Biochemist: A cysteine sits on one helix of this site, among charged neighbours and near a short loop and a strand. It belongs to a ribbon-helix-helix domain-containing protein from Azospirillum thermophilum, and the binder is a nanobody, numbered sequentially along its chain.

The target sequence: MARTSGGKEGPLLVCRNVKVSGRRTSLRMEPYIWESLKEICEREGMTLNEICTQIDQRKGEANLTASIRVFIVSYYRTAIGVRGFSENGPSSILRKAMDDAVPLDD

The starting nanobody: QVQLVESGGGLVQAGDSLRLSCAASGRTSSIFVMAWFRQAPGKEREFVAAIFLLNGRTYYADSVRGRFTISKDNAKNTVNLRMNSLKSEDTAIYYCAADTSGLPNDADDESEYNYWGQGTQVTVSS

A model of the two together, with the target as the first chain:
């Protein structure tokens, strides 16, 4: 009989209320996503409502939080493309990304 | 901690120009946005202008757009408000505000700002 530790914490989502295209809604996203969005907004001089509205206007029928996550990935991929990869080994990038990521169901 | 001190207020005539300054001290590297708000007697405090300090992007209330200019002086940790074509309805106490949280919902919402100055009086006589 294996000794069980207490239950695992599931992913924590942080909720913020926003106004998107004039309507109020709530976004629930991981802290790491919020920190990434904060960095982008600081660099671009944008408010949360403003960037969410721009993404919402472009996303079509897709879910807003999913569209924000894809936007963040695209932003950093573009930044990497402008400067190119430095010569990090592939396994060091993979290991760091795995260590930083929250668990996924799949 | 951040401290904000406004200066430059005074009595002027309608049509005149006036320049307000807000000097920031303390942990100024933590400031992301600085703004001006104003409160006329018997009215609620209202947004005037904001500037994001990293890239200089600005936001203005419709009532002051084209007449007021917010700018920053990076060397002095100072934000200025140049007020041209002053009107009697611009009479108010002007407050400097700062946000150190880094991701405001809106630039014009006073609840986004966690540091405030004591205010400087601007009186426009006609």
């Amino acid at each position: 009989m294996a000794r069980t530790s207490g239950g695992k914490e599931g992913p924590l989502l942080v909720c913020r209320n926003v106004k998107v295209s004039g309507r109020r809604t709530s976004l629930r996203m991981e802290p790491y996503i919020w920190e990434s969005l904060k960095e982008i907004c600081e660099r671009e001089g944008m408010t949360l409502n403003e960037i969410c509205t721009q993404i919402d206007q472009r996303k079509g029928e897709a879910n807003l939080t999913a569209s924000i996550r894809v936007f963040i990935v695209s932003y950093y991929r573009t930044a990497i493309g402008v400067r190119g990869f430095s010569e990090n080994g592939p396994s060091s990038i993979l290991r760091k990304a795995m260590d930083d990521a929250v668990p996924l169901d799949d | 901690q951040v401290q904000l001190v406004e200066s430059g207020g005074g009595l002027v005539q309608a049509g005149d120009s006036l320049r307000l300054s807000c000097a920031a001290s303390g942990r100024t590297s933590s400031i992301f946005v600085m703004a001006w708000f104003r409160q006329a007697p018997g009215k609620e405090r209202e947004f005037v202008a904001a500037i994001f300090l990293l890239n200089g992007r600005t936001y203005y209330a419709d009532s002051v757009r084209g007449r007021f200019t917010i700018s920053k002086d990076n060397a002095k940790n100072t934000v200025n408000l140049r007020m041209n074509s002053l009107k009697s309805e611009d009479t108010a106490i002007y407050y400097c505000a700062a946000d150190t949280s880094g991701l405001p919902n809106d630039a014009d919402d006073e609840s986004e700002y966690n540091y405030w100055g004591q205010g400087t009086q601007v009186t426009v006589s006609s």

How does the nanobody sit?

Structural biologist: Every structure and effect here is predicted, and none rests on a binding measurement. CDR1 meets the target's helix at Glu42, just after that cysteine, Cys41. CDR2 covers target residues Arg43 to Met46 and reaches Glu50. CDR3 lies against target Lys38 and Cys41, the stretch from Thr47 to Asn49, and the strand at Arg16 and Asn17.

Biochemist: Every substitution is in the nanobody, and each candidate is compared with the running best, initially the starting design. What does Phe32Trp in CDR1 do?

Structural biologist: It is predicted to destabilize the complex severely. Phe32 rests against target Glu42, whereas with tryptophan no reliable binding mode emerges. The larger indole may not fit beside the helix.

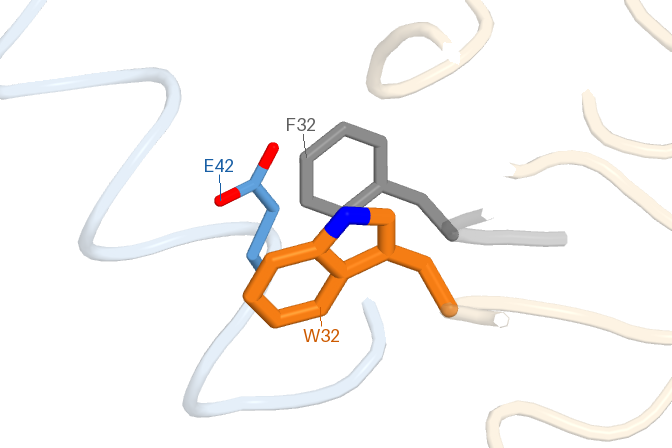
Phe32Trp beside target Glu42, with the old side chain gray, the new one orange and target residues blue, as in all close-ups. Only one of the repeated predictions is pictured each time, with dashes for its possible hydrogen bonds; the description keeps to bonds found in a majority of the models.

Biochemist: And Leu54Gln in CDR2?

Structural biologist: Predicted binding is essentially unchanged. Leucine packs against target Arg43, while glutamine only grazes Glu42 and Arg43. This charged patch seems to accept either a greasy or a polar neighbour. The starting design stays.

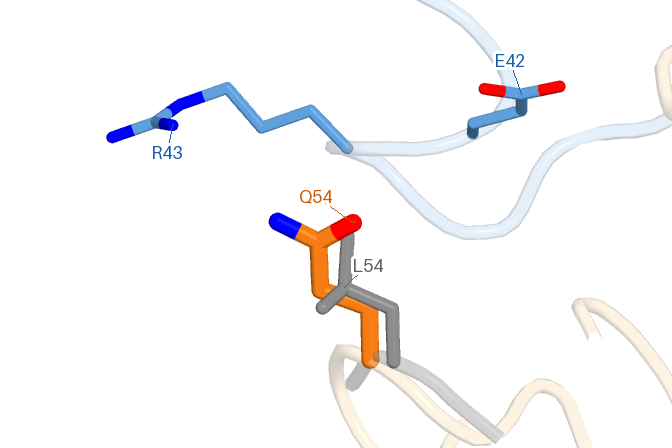
Leu54Gln with target Glu42 and Arg43.

Biochemist: What about Pro104Ile in CDR3?

Structural biologist: Predicted binding holds about level, so it is not adopted. Isoleucine keeps proline's main-chain hydrogen bond with target Leu48 and adds packing on Thr47. Meanwhile the nanobody's Leu103 trades contact with target Leu48 for Arg16, so gains and losses may cancel.

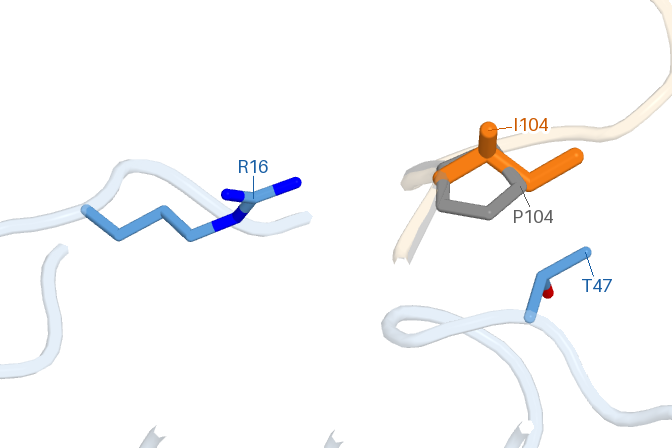
Pro104Ile with target Arg16 and Thr47.

Biochemist: How does Arg57Gly in CDR2 fare?

Structural biologist: Predicted binding is sharply reduced. Arg57 forms a salt bridge with target Glu50, and the glycine variant has no dependable placement. Losing the charge pair is a likely cause, though glycine could also loosen the loop.

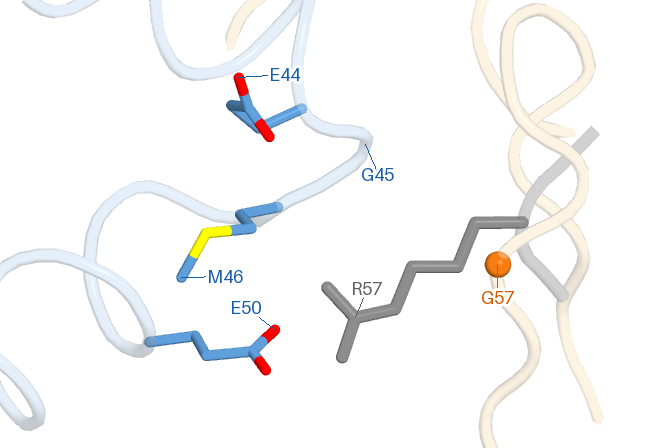
Arg57Gly with target Glu44, Gly45, Met46 and Glu50.

Biochemist: What happens with Pro104Gly?

Structural biologist: It is predicted to weaken binding greatly, and the complex becomes uncertain. Glycine could in principle make the same main-chain bond to target Leu48. Since isoleucine is tolerated, I infer that this position benefits from a residue that restricts backbone motion.

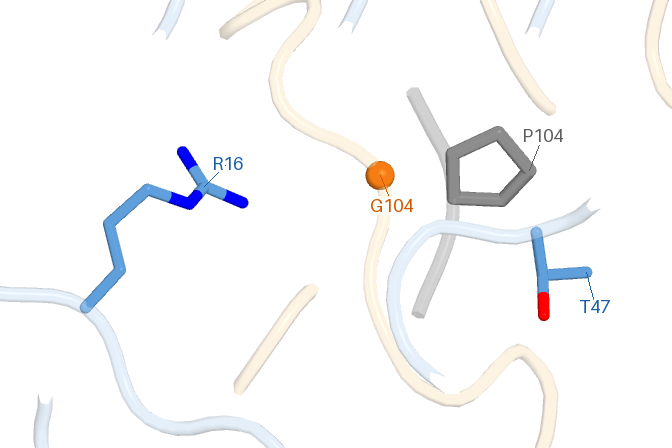
Pro104Gly with target Arg16 and Thr47.

Biochemist: And the CDR3 pair Gly102Tyr/Leu103Tyr?

Structural biologist: Together they are predicted to destabilize the complex heavily. Gly102 skims target Lys38 and Glu42. Leu103 nestles against target Lys38, Cys41 and Leu48, its backbone hydrogen-bonded to Arg16. The variant finds no convincing fit, perhaps because the rings crowd the helix, but neither tyrosine can be blamed alone.

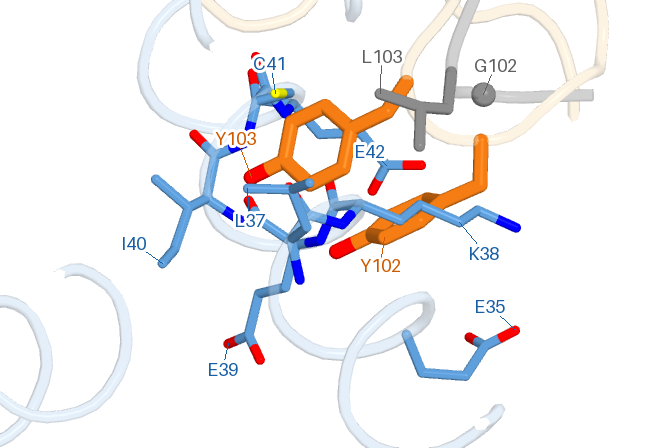
Gly102Tyr/Leu103Tyr laid onto the earlier design's pose, with target Glu35 and Leu37 through Glu42.

Biochemist: What does Asn55Gln/Pro104Phe give?

Structural biologist: A large drop in predicted binding. Asn55 in CDR2 hydrogen-bonds to the backbone of target Glu44, and Pro104 pairs with Leu48, but the variant cannot be placed with confidence. A longer amide might overshoot its partner, or the ring might disturb CDR3; the pair cannot tell us which.

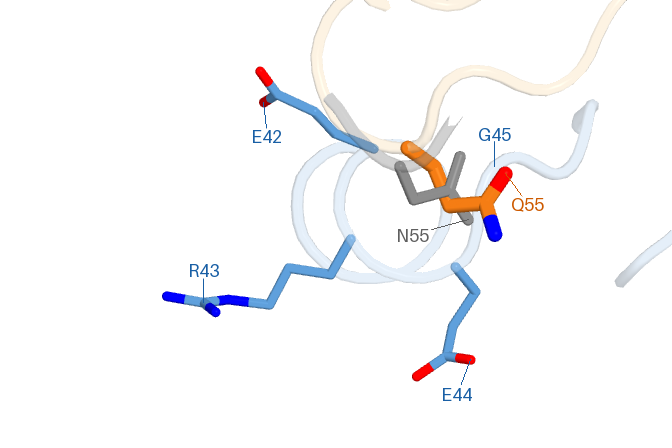
Asn55Gln with target Glu42, Arg43, Glu44 and Gly45.

Biochemist: How about Asn105His in CDR3?

Structural biologist: Predicted binding is greatly reduced, with no trustworthy arrangement of the two chains. Asn105 hydrogen-bonds to target Arg16 and the backbone of Asn17, while its own backbone engages Thr47 and Asn49. Histidine is also polar, but its ring probably cannot match the small amide's geometry.

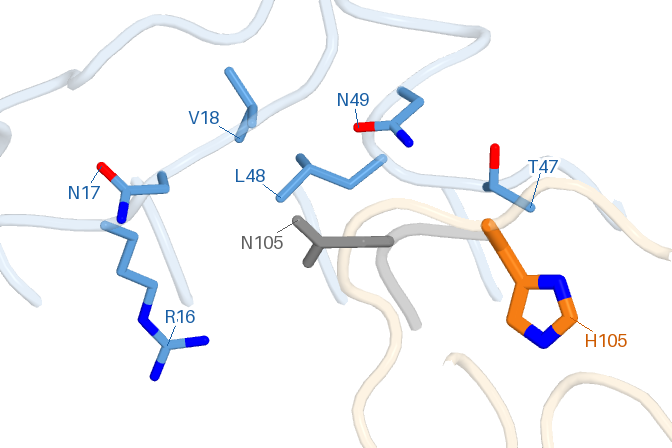
Asn105His with target Arg16 to Val18 and Thr47 to Asn49.

Biochemist: And Ser101Arg/Asn105Trp, both in CDR3?

Structural biologist: This candidate is predicted to weaken binding drastically and has no well-defined pose. Ser101 ordinarily accepts a hydrogen bond from target Lys38 through its backbone. Arginine would bring like charges together, and tryptophan could disrupt the network around position 105, though their effects are not separated.

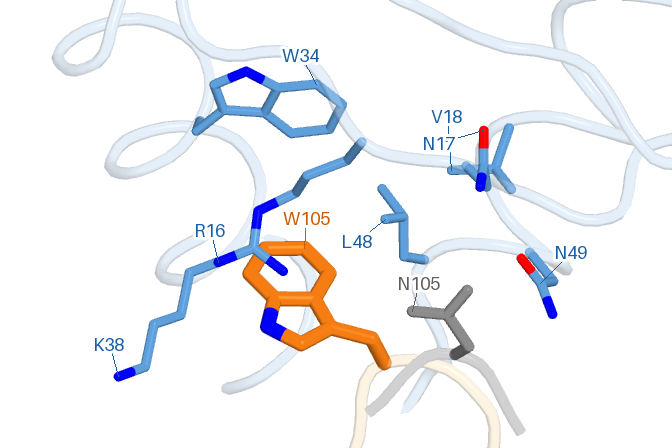
Asn105Trp with target Arg16 to Val18, Trp34, Lys38, Leu48 and Asn49.

Biochemist: What does Asp99Asn in CDR3 do?

Structural biologist: It is predicted to stabilize the complex and becomes the running best. Neither residue holds a steady contact with the target. Elsewhere, Phe32 gains packing on target Lys38, Leu54 on Glu42, and Asn55 adds a hydrogen bond to the Arg43 backbone. Removing the charge may let the loops settle differently, an indirect effect.

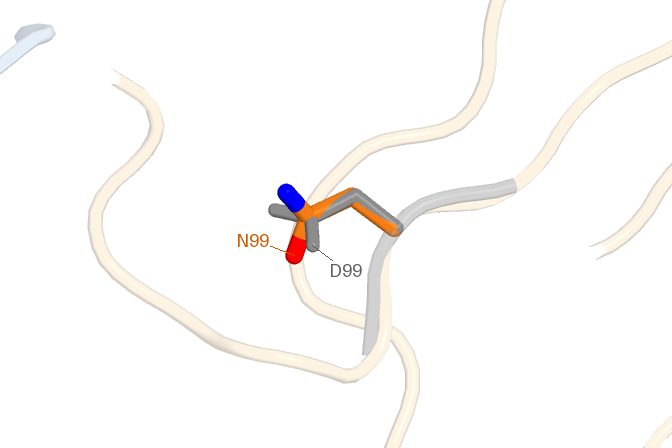
Asp99Asn, with no target residue close enough to be drawn.

Biochemist: With Asn99 in place, what about Phe32Ile?

Structural biologist: Predicted binding barely moves, and phenylalanine stays. Isoleucine keeps the packing on target Glu42 but not Lys38, and the new contacts of Leu54 and Asn55 disappear. An aromatic ring seems unnecessary here, and those extra contacts may not explain the previous gain.

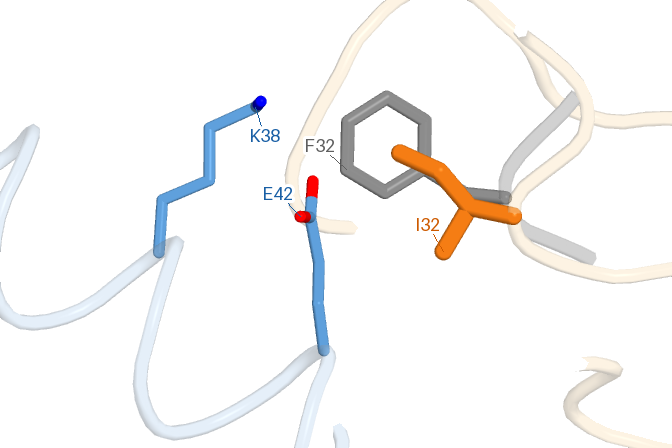
Phe32Ile with target Lys38 and Glu42.

Biochemist: And Phe52Ile in CDR2?

Structural biologist: That is predicted to destabilize the complex badly. Phe52 lies across target Gly45, Met46 and Thr47, and isoleucine yields no credible docking. Glycine leaves the loop's backbone exposed, which probably suits a flat ring better than a branched chain.

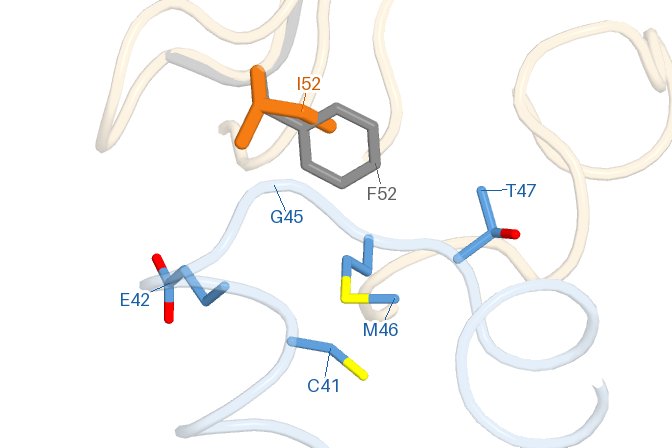
Phe52Ile laid onto the earlier design's pose, with target Cys41, Glu42 and Gly45 to Thr47.

Biochemist: What does Pro104Ile do in the Asn99 background?

Structural biologist: Here predicted binding is reduced. Isoleucine again keeps the bond to target Leu48 and packs on Thr47, and Leu103 gains target Arg16. However, Phe32 loses target Lys38, Phe52 loses Thr47 and Leu54 loses Glu42. Isoleucine may compete with Phe52 for the threonine; a neutral substitution need not stay neutral in another background.

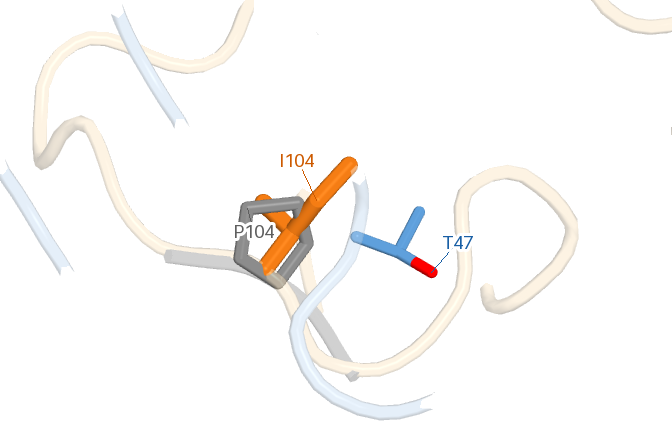
Pro104Ile with target Thr47.

Biochemist: How does Phe52Leu/Leu103Phe fare?

Structural biologist: Predicted binding falls steeply, and the nanobody's position is unresolved. The pair removes the ring over target Gly45 to Thr47 and puts one where leucine fits among Lys38, Cys41 and Leu48. Either change could be responsible.

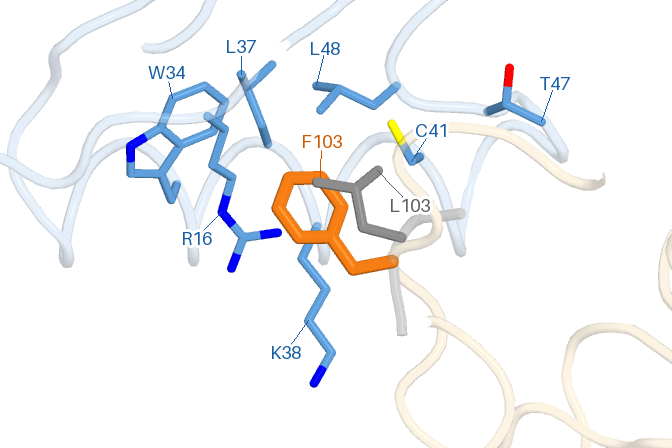
Leu103Phe with target Arg16, Trp34, Leu37, Lys38, Cys41, Thr47 and Leu48.

Biochemist: What about Ile31Tyr/Leu54Gln, in CDR1 and CDR2?

Structural biologist: Predicted binding is improved, making this the running best. Ile31 has no lasting target contact, whereas tyrosine brushes Glu42. Gln54 packs on target Glu42 and Arg43 as leucine does. Phe32 gains target Cys41 and Leu103 gains Thr47, while Asn55 loses its bond to Arg43. Leu54Gln alone is neutral in the starting design, but that background differs, so the credit belongs to the pair.

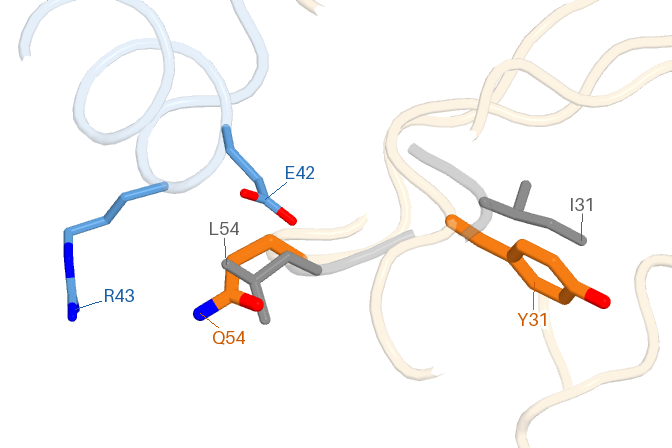
Ile31Tyr/Leu54Gln with target Glu42 and Arg43.

Biochemist: And Tyr59Leu in CDR2?

Structural biologist: It is predicted to strengthen binding substantially and is carried forward. Tyr59 hydrogen-bonds to the target's Gly45 backbone and to Glu50, on which it also packs. Leucine makes no persistent contact, and Leu103 loses target Thr47, so these changes do not explain the gain. Arg57 in this design engages both Gly45 and Glu50; perhaps it does so more easily without the tyrosine.

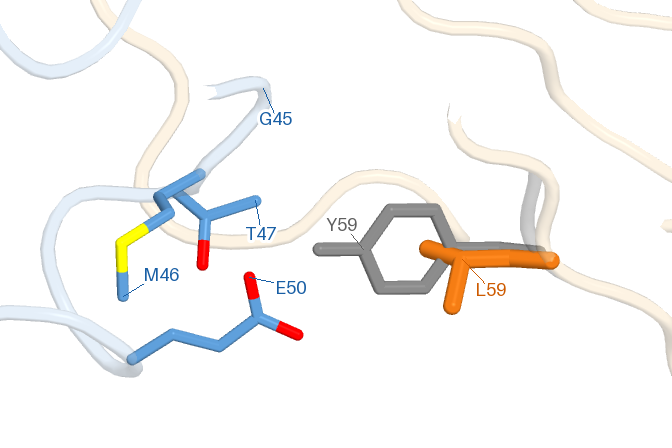
Tyr59Leu with target Gly45, Met46, Thr47 and Glu50.

Biochemist: What does Phe32Lys do?

Structural biologist: It is predicted to weaken binding. Lysine keeps the packing on target Glu42 and adds a salt bridge to it, but loses Cys41, while Leu103 loses target Leu37. An exposed charge pair probably does not repay the lost nonpolar contact.

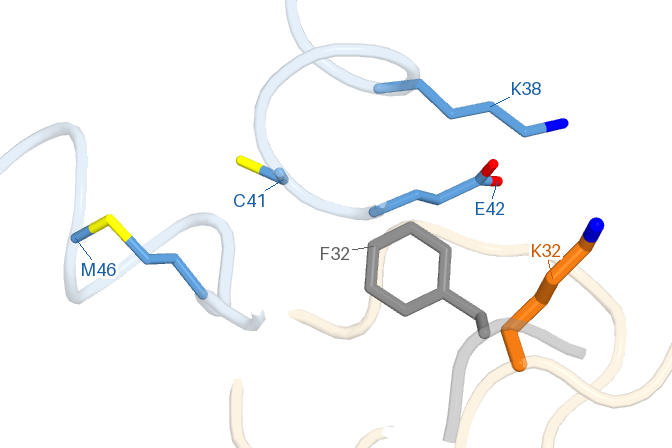
Phe32Lys with target Lys38, Cys41, Glu42 and Met46.

Biochemist: And Leu103Ile?

Structural biologist: Predicted binding is reduced. Isoleucine keeps the backbone bond to target Arg16 and the packing on Leu37, Lys38, Cys41 and Leu48, and even adds Thr47. The contacts do not account for the loss, though branching nearer the backbone may strain the fit.

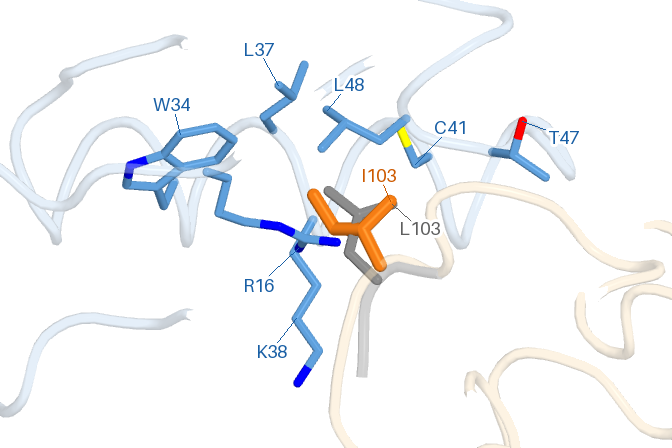
Leu103Ile with target Arg16, Trp34, Leu37, Lys38, Cys41, Thr47 and Leu48.

Biochemist: How about Asp106Ser in CDR3?

Structural biologist: Predicted binding is about the same, so aspartate remains. It hydrogen-bonds to target Asn49, whereas serine only comes near Thr47 and Asn49. That bond appears to contribute little.

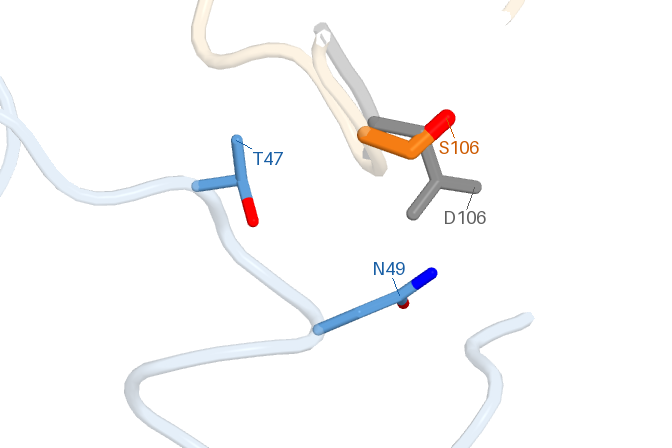
Asp106Ser with target Thr47 and Asn49.

Biochemist: Which design comes out best overall?

Structural biologist: The one carrying Ile31Tyr/Leu54Gln/Tyr59Leu/Asp99Asn. Its predicted binding is far better than the starting design's, and its interface is modelled with confidence.

Its sequence: QVQLVESGGGLVQAGDSLRLSCAASGRTSSYFVMAWFRQAPGKEREFVAAIFLQNGRTLYADSVRGRFTISKDNAKNTVNLRMNSLKSEDTAIYYCAANTSGLPNDADDESEYNYWGQGTQVTVSS

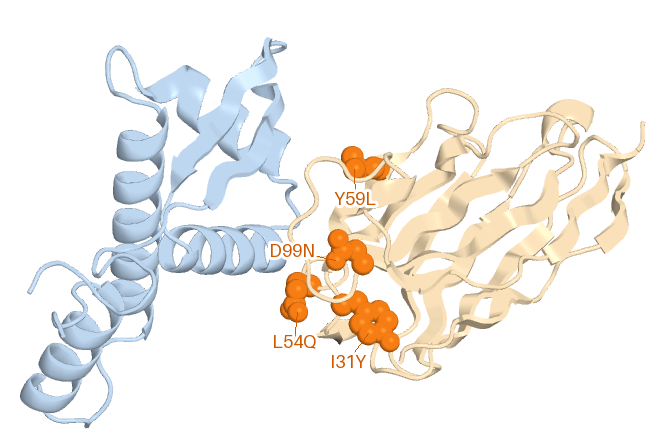
The whole final complex, target pale blue and nanobody pale orange, with side chains that differ from the start as orange spheres.

Biochemist: So what does this target want from a binder?

Structural biologist: The predictions favor a closely fitted CDR3: leucine at 103 against target Leu37, Lys38, Cys41 and Leu48, proline at 104 pairing with the Leu48 backbone, and asparagine at 105 linking the Arg16 strand to Thr47 and Asn49. In CDR2 they favor a flat ring at 52 over target Gly45 to Thr47 and arginine at 57 facing Glu50. Position 32 does best with a medium-sized hydrophobic residue against the helix, while 54 and 106 are more forgiving.

The predicted gains come from around that core: neutral asparagine at 99, leucine at 59, and Tyr31 together with Gln54. The predictions argue against tryptophan or lysine at 32, isoleucine at 52 or 103, glycine at 57 or 104, and bulky rings within CDR3's contact stretch. An added salt bridge or extra packing is not enough by itself to improve predicted binding.